The target is an HTH AsnC-type domain-containing protein from Pseudomonadota: MDRLDLRILDQLQRDASLTNQALAERVGLSPSACLKRVRRLKKHGVIQREVALLAPETLGTSLHMVVEVTMVRDDKPLYRDFIRRVEAAPEVTQCYQVTGEVDFVLIVNVPDMQGYDRFCDSVLYAGGGVHKFRTLISRKRNKFETRLPLGLESDVPSSPQAPTGRYRP

The starting design is a 66-residue minibinder: SEEKRKEVIELLKEAAADFKQNAENILDRMEENKGDGEKQEELIKLYKELVKFYIKRMARIAKRLQ

This is the structural model for those sequences.
């Protein structure tokens, strides 16, 4: 992964609809060299897929939940079965297995509380592995961003803050 | 058992706190959206649905004592 690859990735994560010609011009490559690099980045899984981002408020998806899930015990088959149910649930757009007091954090999208209740029945109550869960109804999605900071000059924050102890792994 | 009873009581307390926090959020949004009749109707409907959801959830938790 070299600097030109990072420039290509930065352009594509901002606008994947760019033609190869436009992309090549922006990063300072011939069209053939740019295309070869893009194909390699896709082949190696650096570029996973290209999708449109939708404005949920325009589509009638009115409820967004953060759901904190605690399992009955630390048991690999229970976790695996839960993850399978989550992966099959179109209401869940993100699922994280986390450290701390809870085991998973989900982002759940439903049209109303009746839809959420059906989701709870099919994913959370099913299988018997979930001990408890907490529902946090999102009030406002203040930021949603898929772009990764790639270490390019444009990624530097305008007002950096000194690190604290929380940056320890 | 006494241990199971204490666990269920704690789950009921947590569900009540969860309801309180989500209900207060909706009531705050009603106050913030005074004068928007369509938004008010939406929030009132959401509040009523939230009440029904938590009544059902607390009843489900309480059944673990049976």
């Amino acid at each position: 992964m070299d600097r030109l690859d990072l420039r290509i990735l930065d352009q594509l994560q901002r606008d994947a609809s760019l033609t190869n010609q436009a992309l090549a011009e922006r990063v300072g490559l011939s069209p053939s060299a740019c295309l070869k690099r893009v194909r390699r980045l896709k082949k190696h899984g650096v570029i996973q897929r290209e999708v449109a981002l939708l404005a949920p408020e325009t589509l009638g998806t009115s409820l967004h939940m953060v759901v904190e899930v605690t399992m009955v015990r630390d048991d690999k088959p229970l976790y695996r079965d839960f993850i399978r149910r989550v992966e099959a649930a179109p209401e869940v757009t993100q699922c994280y297995q986390v450290t701390g007091e809870v085991d998973f954090v989900l982002i759940v999208n439903v049209p109303d509380m009746q839809g959420y209740d059906r989701f709870c029945d099919s994913v959370l109550y099913a299988g018997g592995g979930v001990h408890k869960f907490r529902t946090l109804i999102s009030r406002k999605r203040n930021k949603f961003e898929t772009r990764l900071p790639l270490g390019l000059e444009s990624d530097v924050p305008s007002s950096p803050q000194a690190p604290t102890g929380r940056y320890r792994p | 058992s006494e241990e199971k009873r204490k666990e269920v009581i704690e789950l009921l307390k947590e569900a009540a706190a969860d309801f309180k926090q989500n209900a207060e959020n909706i009531l705050d949004r009603m106050e913030e959206n005074k004068g928007d009749g369509e938004k008010q109707e939406e929030l009132i409907k959401l509040y009523k649905e939230l009440v029904k959801f938590y009544i059902k959830r607390m009843a489900r938790i309480a059944k673990r004592l049976q």

The site has two main parts. A helical stretch of the target, from Met113 to Tyr125, mixes hydrophobic side chains with the acidic Asp117 and Asp121. A strand from His131 to Ile137 offers backbone hydrogen bonds and the basic Lys132 and Arg134, with Arg139 in the loop beyond. The binder's first helix follows the strand, while its second mostly faces the helical stretch.

All structures and outcomes here are computed predictions, and real binding may differ. Each variant is built on and compared with the template, the best design so far. Changes are always in the binder, and residues numbered above 66 are always the target's.

## Variant 1

Q: Leu46, on the second helix, rests against the target's Leu63 and Met113. What does Leu46Asp do?

A: Predicted affinity falls sharply. Asp46 finds no steady partner, probably because a short, charged side chain suits this hydrophobic patch poorly.

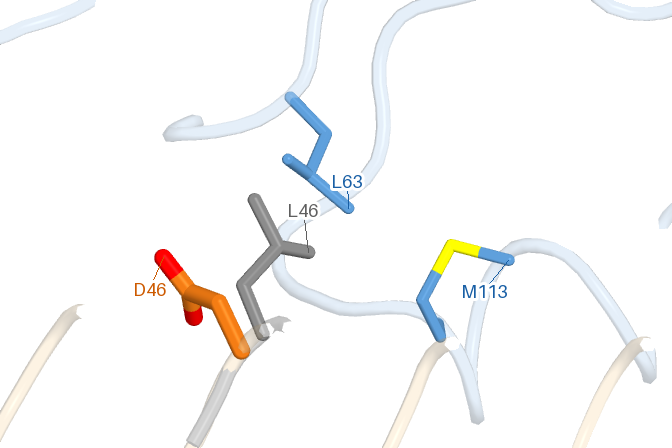
Leu46Asp, with the old side chain in gray, the new one in orange, and target Leu63 and Met113 in blue. Throughout, dashed lines are the polar contacts of just the one model drawn; the description keeps to bonds found in a majority of the models.

## Variant 2

Q: Leu46Tyr puts a ring at that same patch, while Tyr54Ala removes one that only grazes Thr135. How does the pair fare?

A: The predicted loss is large. Tyr46 still touches target Leu63 and Met113, and Ala54 has no lasting contact. Tyrosine may fit less well than leucine, or Tyr54 may support the binder's own structure.

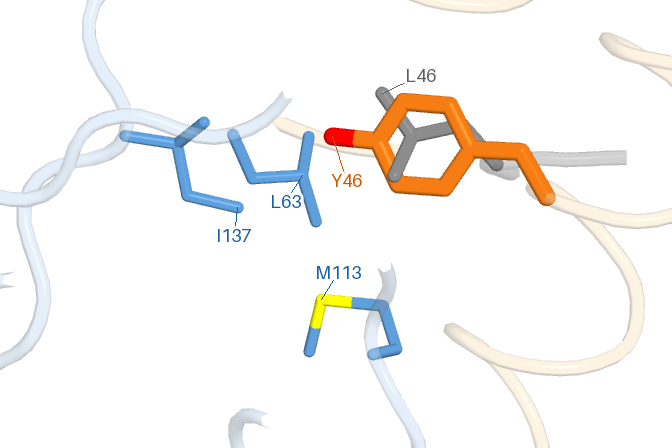
Leu46Tyr beside target Leu63, Met113 and Ile137.

## Variant 3

Q: Arg29 lies against Arg139, and Lys56 forms salt bridges with Asp117 and Asp121. What follows from Arg29Leu with Lys56Leu?

A: Predicted affinity falls. Leu29 still meets Arg139, but Leu56 loses touch with the target. The binder's Arg57 leaves Phe133 to pair with both aspartates, suggesting that this acidic patch favors a positive partner.

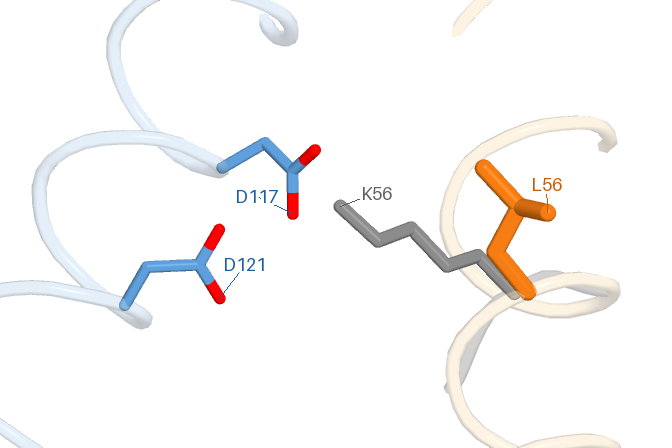
Lys56Leu with target Asp117 and Asp121.

## Variant 4

Q: Asn22 hydrogen-bonds to the backbone of Thr135 and Ile137, and Arg57 to that of Phe133. What about Asn22Ser with Arg57Gln?

A: This is a predicted loss. Both shorter side chains only brush the target, apparently unable to reach the strand's backbone, though this pair alone cannot show which change matters.

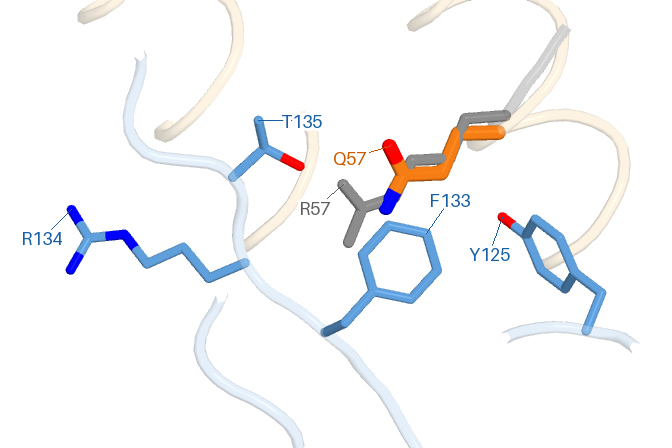
Arg57Gln near target Tyr125 and Phe133.

## Variant 5

Q: Asp18 pairs with Arg134 and bonds to the Thr135 backbone, while Arg60 pairs with Asp121 and touches Tyr125. What do Asp18Lys and Arg60Asn bring?

A: They bring a large predicted loss, and the binder cannot be placed reliably. Facing Arg134 with a positive charge and removing a partner from Asp121 could both contribute.

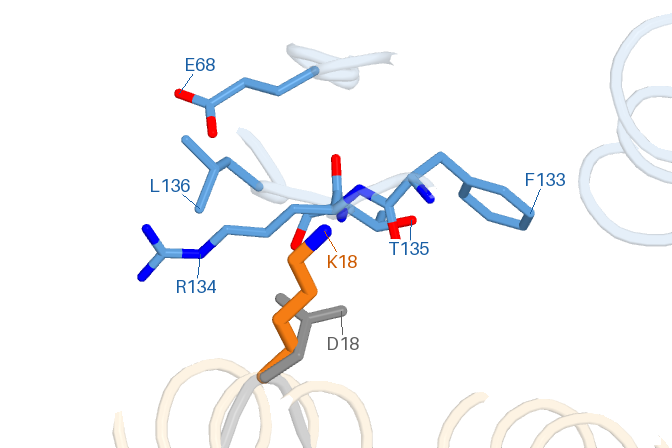
Asp18Lys, laid onto the template's pose, near target Arg134 and Thr135.

## Variant 6

Q: Glu32, on the first helix, forms a salt bridge with Arg139. Does Glu32Asp make a difference?

A: Predicted affinity holds about level, and the template keeps Glu32. Aspartate makes the same bridge, perhaps because the flexible arginine accommodates a shorter partner.

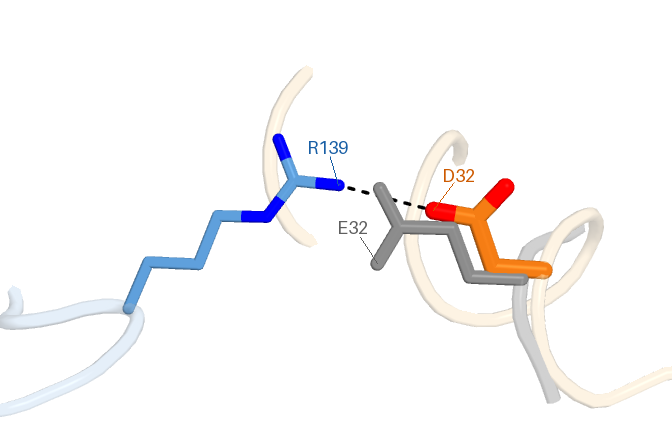
Glu32Asp beside target Arg139.

## Variant 7

Q: Tyr54 makes only glancing contact with Thr135. What is the effect of Tyr54His?

A: Predicted affinity falls. His54 has no steady contact, the binder's Leu50 leaves Met113, and Asp18 loses its backbone bond to Thr135. Tyrosine's own contact explains little, so it may act by positioning its neighbors.

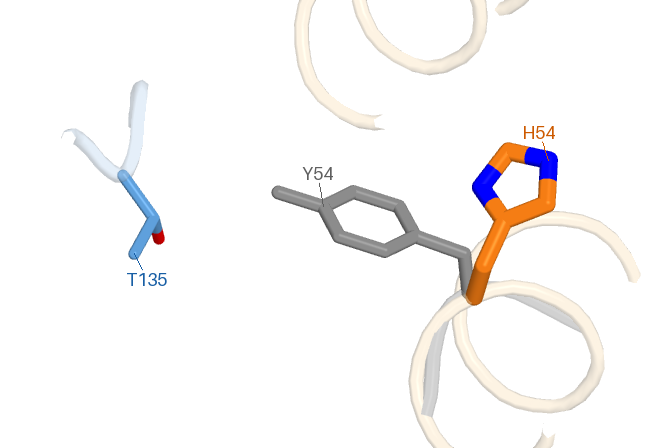
Tyr54His near target Thr135.

## Variant 8

Q: Leu11 touches His131 and Lys132. Glu49 sits near Asp112, lies against Met113 and bonds to the methionine's backbone. How do Leu11Gly and Glu49Val fare?

A: Predicted affinity falls steeply, and no dependable pose emerges. Glycine gives up packing and may loosen the helix, while valine's side chain cannot hydrogen-bond. Either could be responsible.

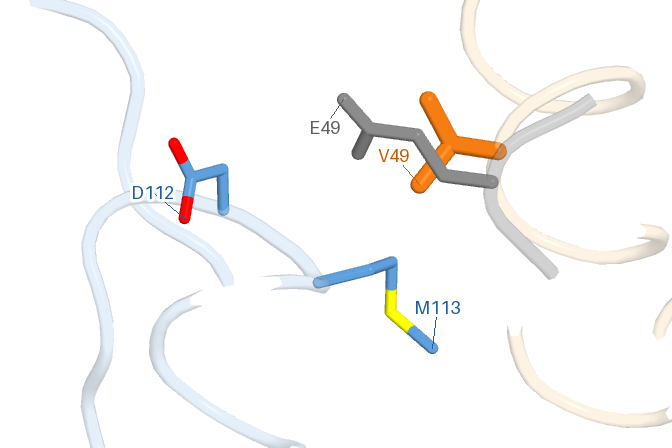
Glu49Val with target Asp112 and Met113.

## Variant 9

Q: Asn22 spans the backbone of Thr135 and Ile137. What happens when Asn22Gln lengthens it by one carbon?

A: A large predicted loss follows. Gln22 keeps the Thr135 bond and still touches Ile137 but no longer bonds to it, and Asp18 loses its backbone bond too. Backbone groups have little freedom to move, so the amide's reach probably has to match closely.

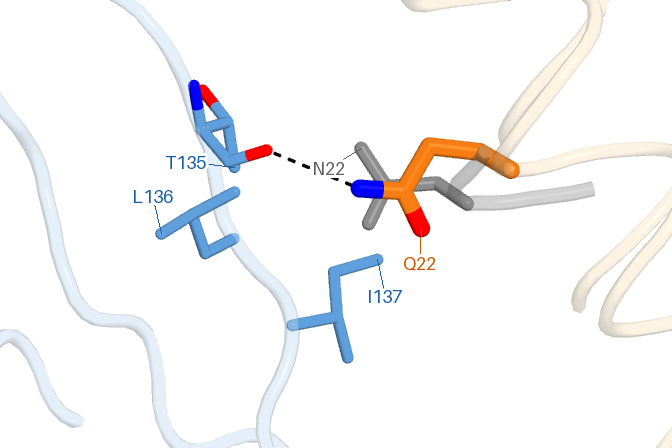
Asn22Gln along target Thr135, Leu136 and Ile137.

## Variant 10

Q: Glu49 bonds to the Met113 backbone, and Arg60 bridges to Asp121. What comes of Glu49Ile with Arg60Ile?

A: Predicted affinity falls a long way. Ile49 still touches Met113 and Ile60 still touches Tyr125, but both polar links are gone. Hydrophobic contact alone seems insufficient at one or both positions.

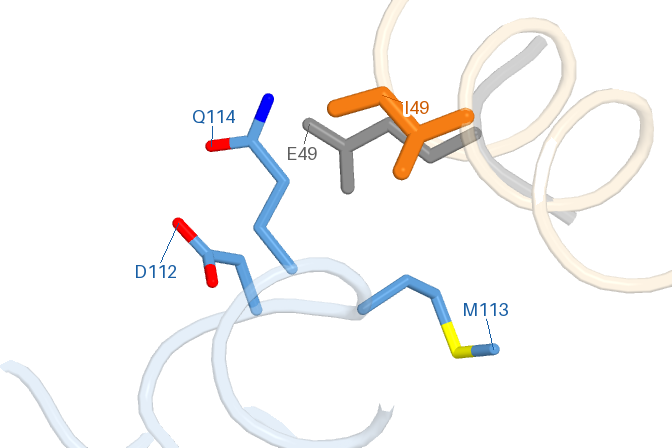
Glu49Ile beside target Asp112, Met113 and Gln114.

## Variant 11

Q: Asn22 and Glu49 both bond to target backbone, at the strand and at Met113 respectively. How does Asn22Ser with Glu49Gln compare?

A: The result is a predicted loss. Gln49 preserves its bond, whereas Ser22 only skims Thr135 and Ile137, which makes serine the likelier cause.

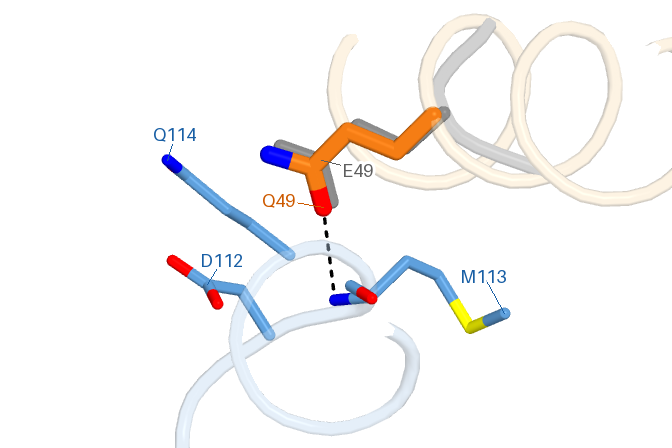
Glu49Gln near target Asp112, Met113 and Gln114.

## Variant 12

Q: Glu49 bonds to Met113 close to the like-charged Asp112, and Lys56 bridges Asp117 and Asp121. What do Glu49Lys and Lys56His do?

A: Predicted affinity falls markedly. Lys49 touches Met113 without the backbone bond and gains no bridge to Asp112, while His56 hardly reaches Asp117. The missing polar links at either position may explain it.

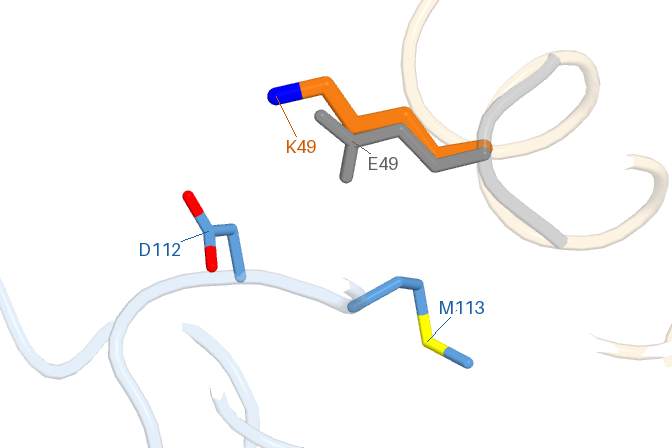
Glu49Lys with target Asp112 and Met113.

## Variant 13

Q: Asp18 engages Arg134 and the Thr135 backbone. How does the aromatic change Asp18Tyr turn out?

A: It gives a large predicted loss. Tyr18 lies against Arg134 and Leu136, but both of aspartate's polar links disappear, as does the bond from the binder's Gln21 to Arg134. This spot appears to prefer a small acid to a bulky ring.

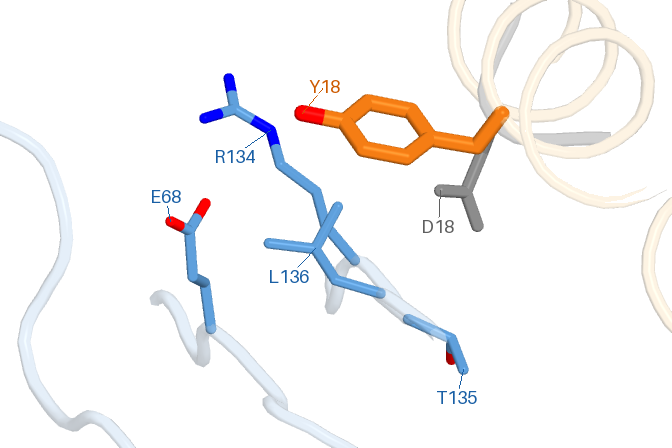
Asp18Tyr beside target Arg134, Thr135 and Leu136.

## Variant 14

Q: Gln21 hydrogen-bonds to Arg134, and Phe53 nestles among Met113, Tyr116, Asp117 and Cys120. What about Gln21Arg with Phe53Leu?

A: Predicted affinity falls. Arg21 brings positive charge close to Arg134, which loses its bridge to Asp18, and Leu53 reaches only Tyr116 and Asp117. Repulsion and reduced packing are both plausible causes.

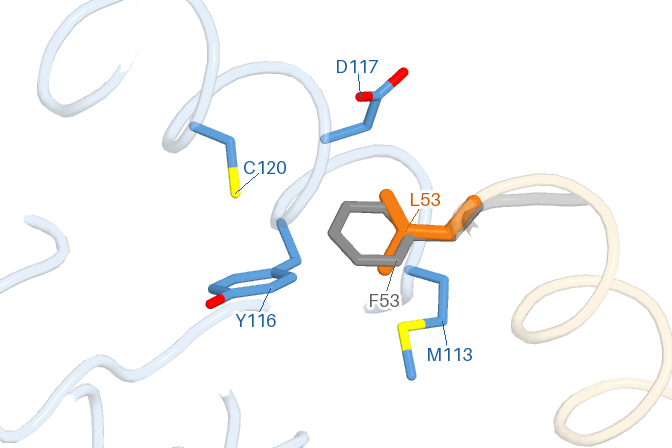
Phe53Leu among target Met113, Tyr116, Asp117 and Cys120.

## Variant 15

Q: Arg57 touches Phe133 and bonds to its backbone. What does Arg57Gln do alone?

A: Predicted affinity is essentially unchanged, and the template stays. Gln57 touches Phe133 without the bond, so that bond seems dispensable. This points to Asn22Ser as the main cost in variant 4.

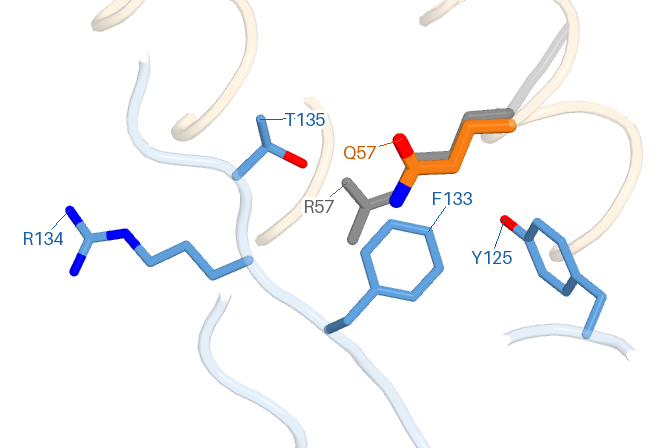
Arg57Gln with target Tyr125, Phe133, Arg134 and Thr135.

## Variant 16

Q: Asn25 rests against Arg139, and Arg57 engages Phe133. Where do Asn25Thr and Arg57Lys lead?

A: Predicted affinity rises, and both changes enter the template. Thr25 adds a hydrogen bond to Arg139, while Lys57 keeps the Phe133 contacts. Elsewhere, the binder's Asp28 pairs with Arg139 and its Arg64 bonds to the His131 backbone, although Asp18 and Gln21 lose hydrogen bonds. A closer hold on both ends of the strand may explain the gain, but neither change can be credited alone.

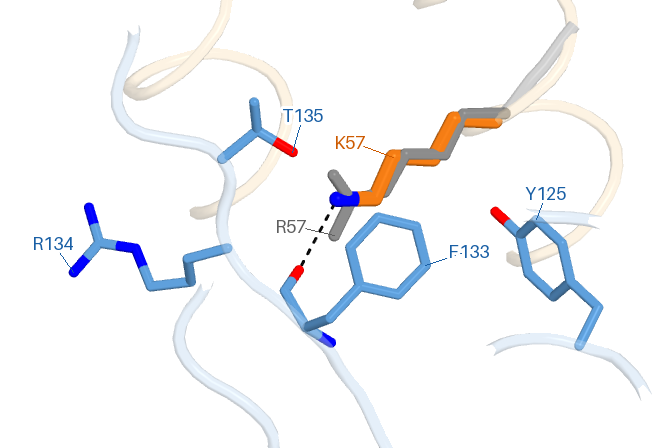
Arg57Lys near target Tyr125 and Phe133.

## Variant 17

Q: In the new template, Glu14 pairs with Lys132 and touches Arg134, while Phe53 reaches Phe133 as well as the target's helix. What follows from Glu14Thr with Phe53Lys?

A: The predicted loss is large, and the binder's placement becomes uncertain. Threonine cannot form the salt bridge, and lysine is probably costly to bury among mostly hydrophobic neighbors.

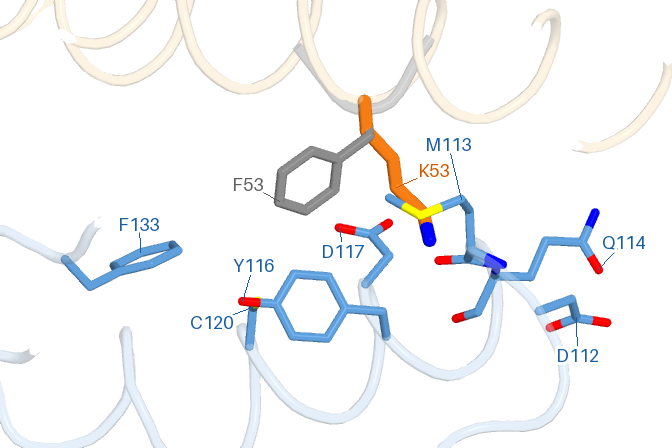
Phe53Lys, laid onto the template's pose, among target Met113, Tyr116, Asp117, Cys120 and Phe133.

## Variant 18

Q: Glu49 still touches Met113 and bonds to its backbone. What does Glu49Gln do by itself?

A: It yields a predicted gain and joins the template. Gln49 keeps the bond and now touches Asp112 and Gln114 too. A neutral amide probably settles more easily beside the acidic Asp112, a benefit that Asn22Ser may mask in variant 11.

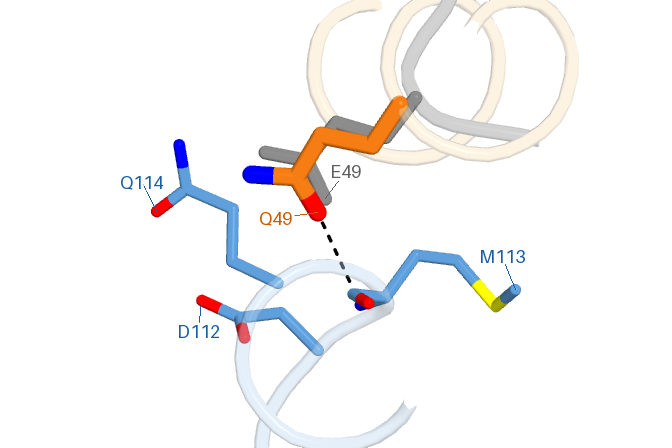
Glu49Gln beside target Asp112, Met113 and Gln114.

## Variant 19

Q: Glu7 lies against His131 and hydrogen-bonds to it. How does Glu7Asp compare?

A: Predicted affinity stays about the same, so the template retains Glu7. Asp7 scarcely reaches His131, while the binder's Glu42 gains a bond to target Thr61. Glu7's bond may matter little, or the new one may offset its loss.

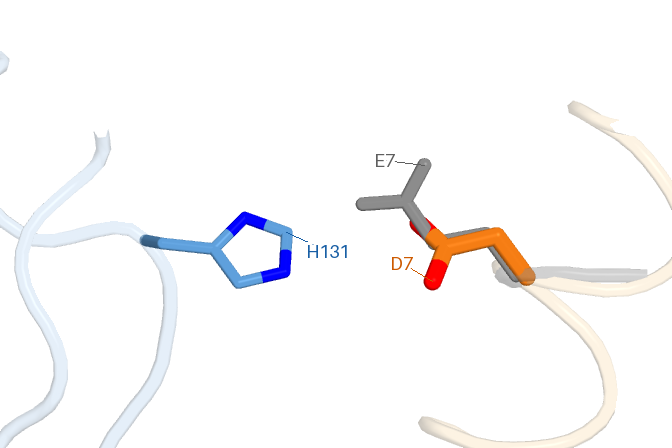
Glu7Asp near target His131.

## The resulting design

The best design carries Asn25Thr, Glu49Gln and Arg57Lys, for a large predicted gain over the start: SEEKRKEVIELLKEAAADFKQNAETILDRMEENKGDGEKQEELIKLYKQLVKFYIKKMARIAKRLQ

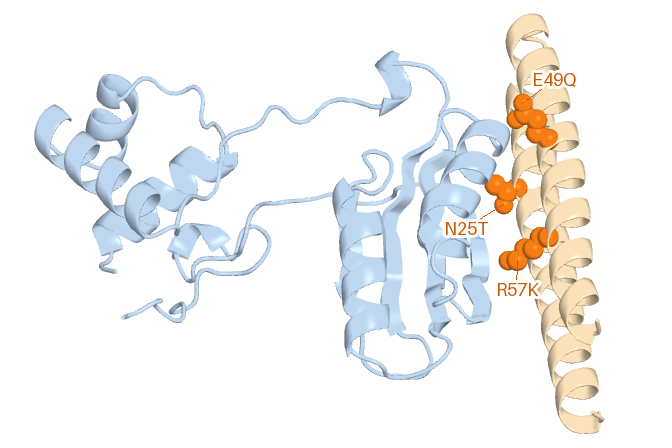
The whole final complex, with the target in pale blue, the binder in pale orange and the changed side chains as orange spheres.

Along the target's strand, the predictions favor polar side chains of matching length and charge. Binder position 22 wants asparagine to reach the backbone of Thr135 and Ile137, and position 18 wants aspartate opposite Arg134. Glu14 facing Lys132 and Thr25 facing Arg139 fit this pattern, though they are tested only in paired changes.

On the binder's second helix, the predictions favor leucine at 46, tyrosine at 54 and a neutral, hydrogen-bonding glutamine at 49. Paired changes also support phenylalanine at 53, lysine at 57, and positive charges at 56 and 60 for the target's Asp117 and Asp121. Positions 7 and 32 tolerate a shorter acid, and 57 tolerates glutamine.

The changes to avoid, by these predictions, are charges in the hydrophobic patches, positive residues facing Arg134, a longer or shorter side chain at 22, and hydrophobic replacements that give up a salt bridge or backbone hydrogen bond.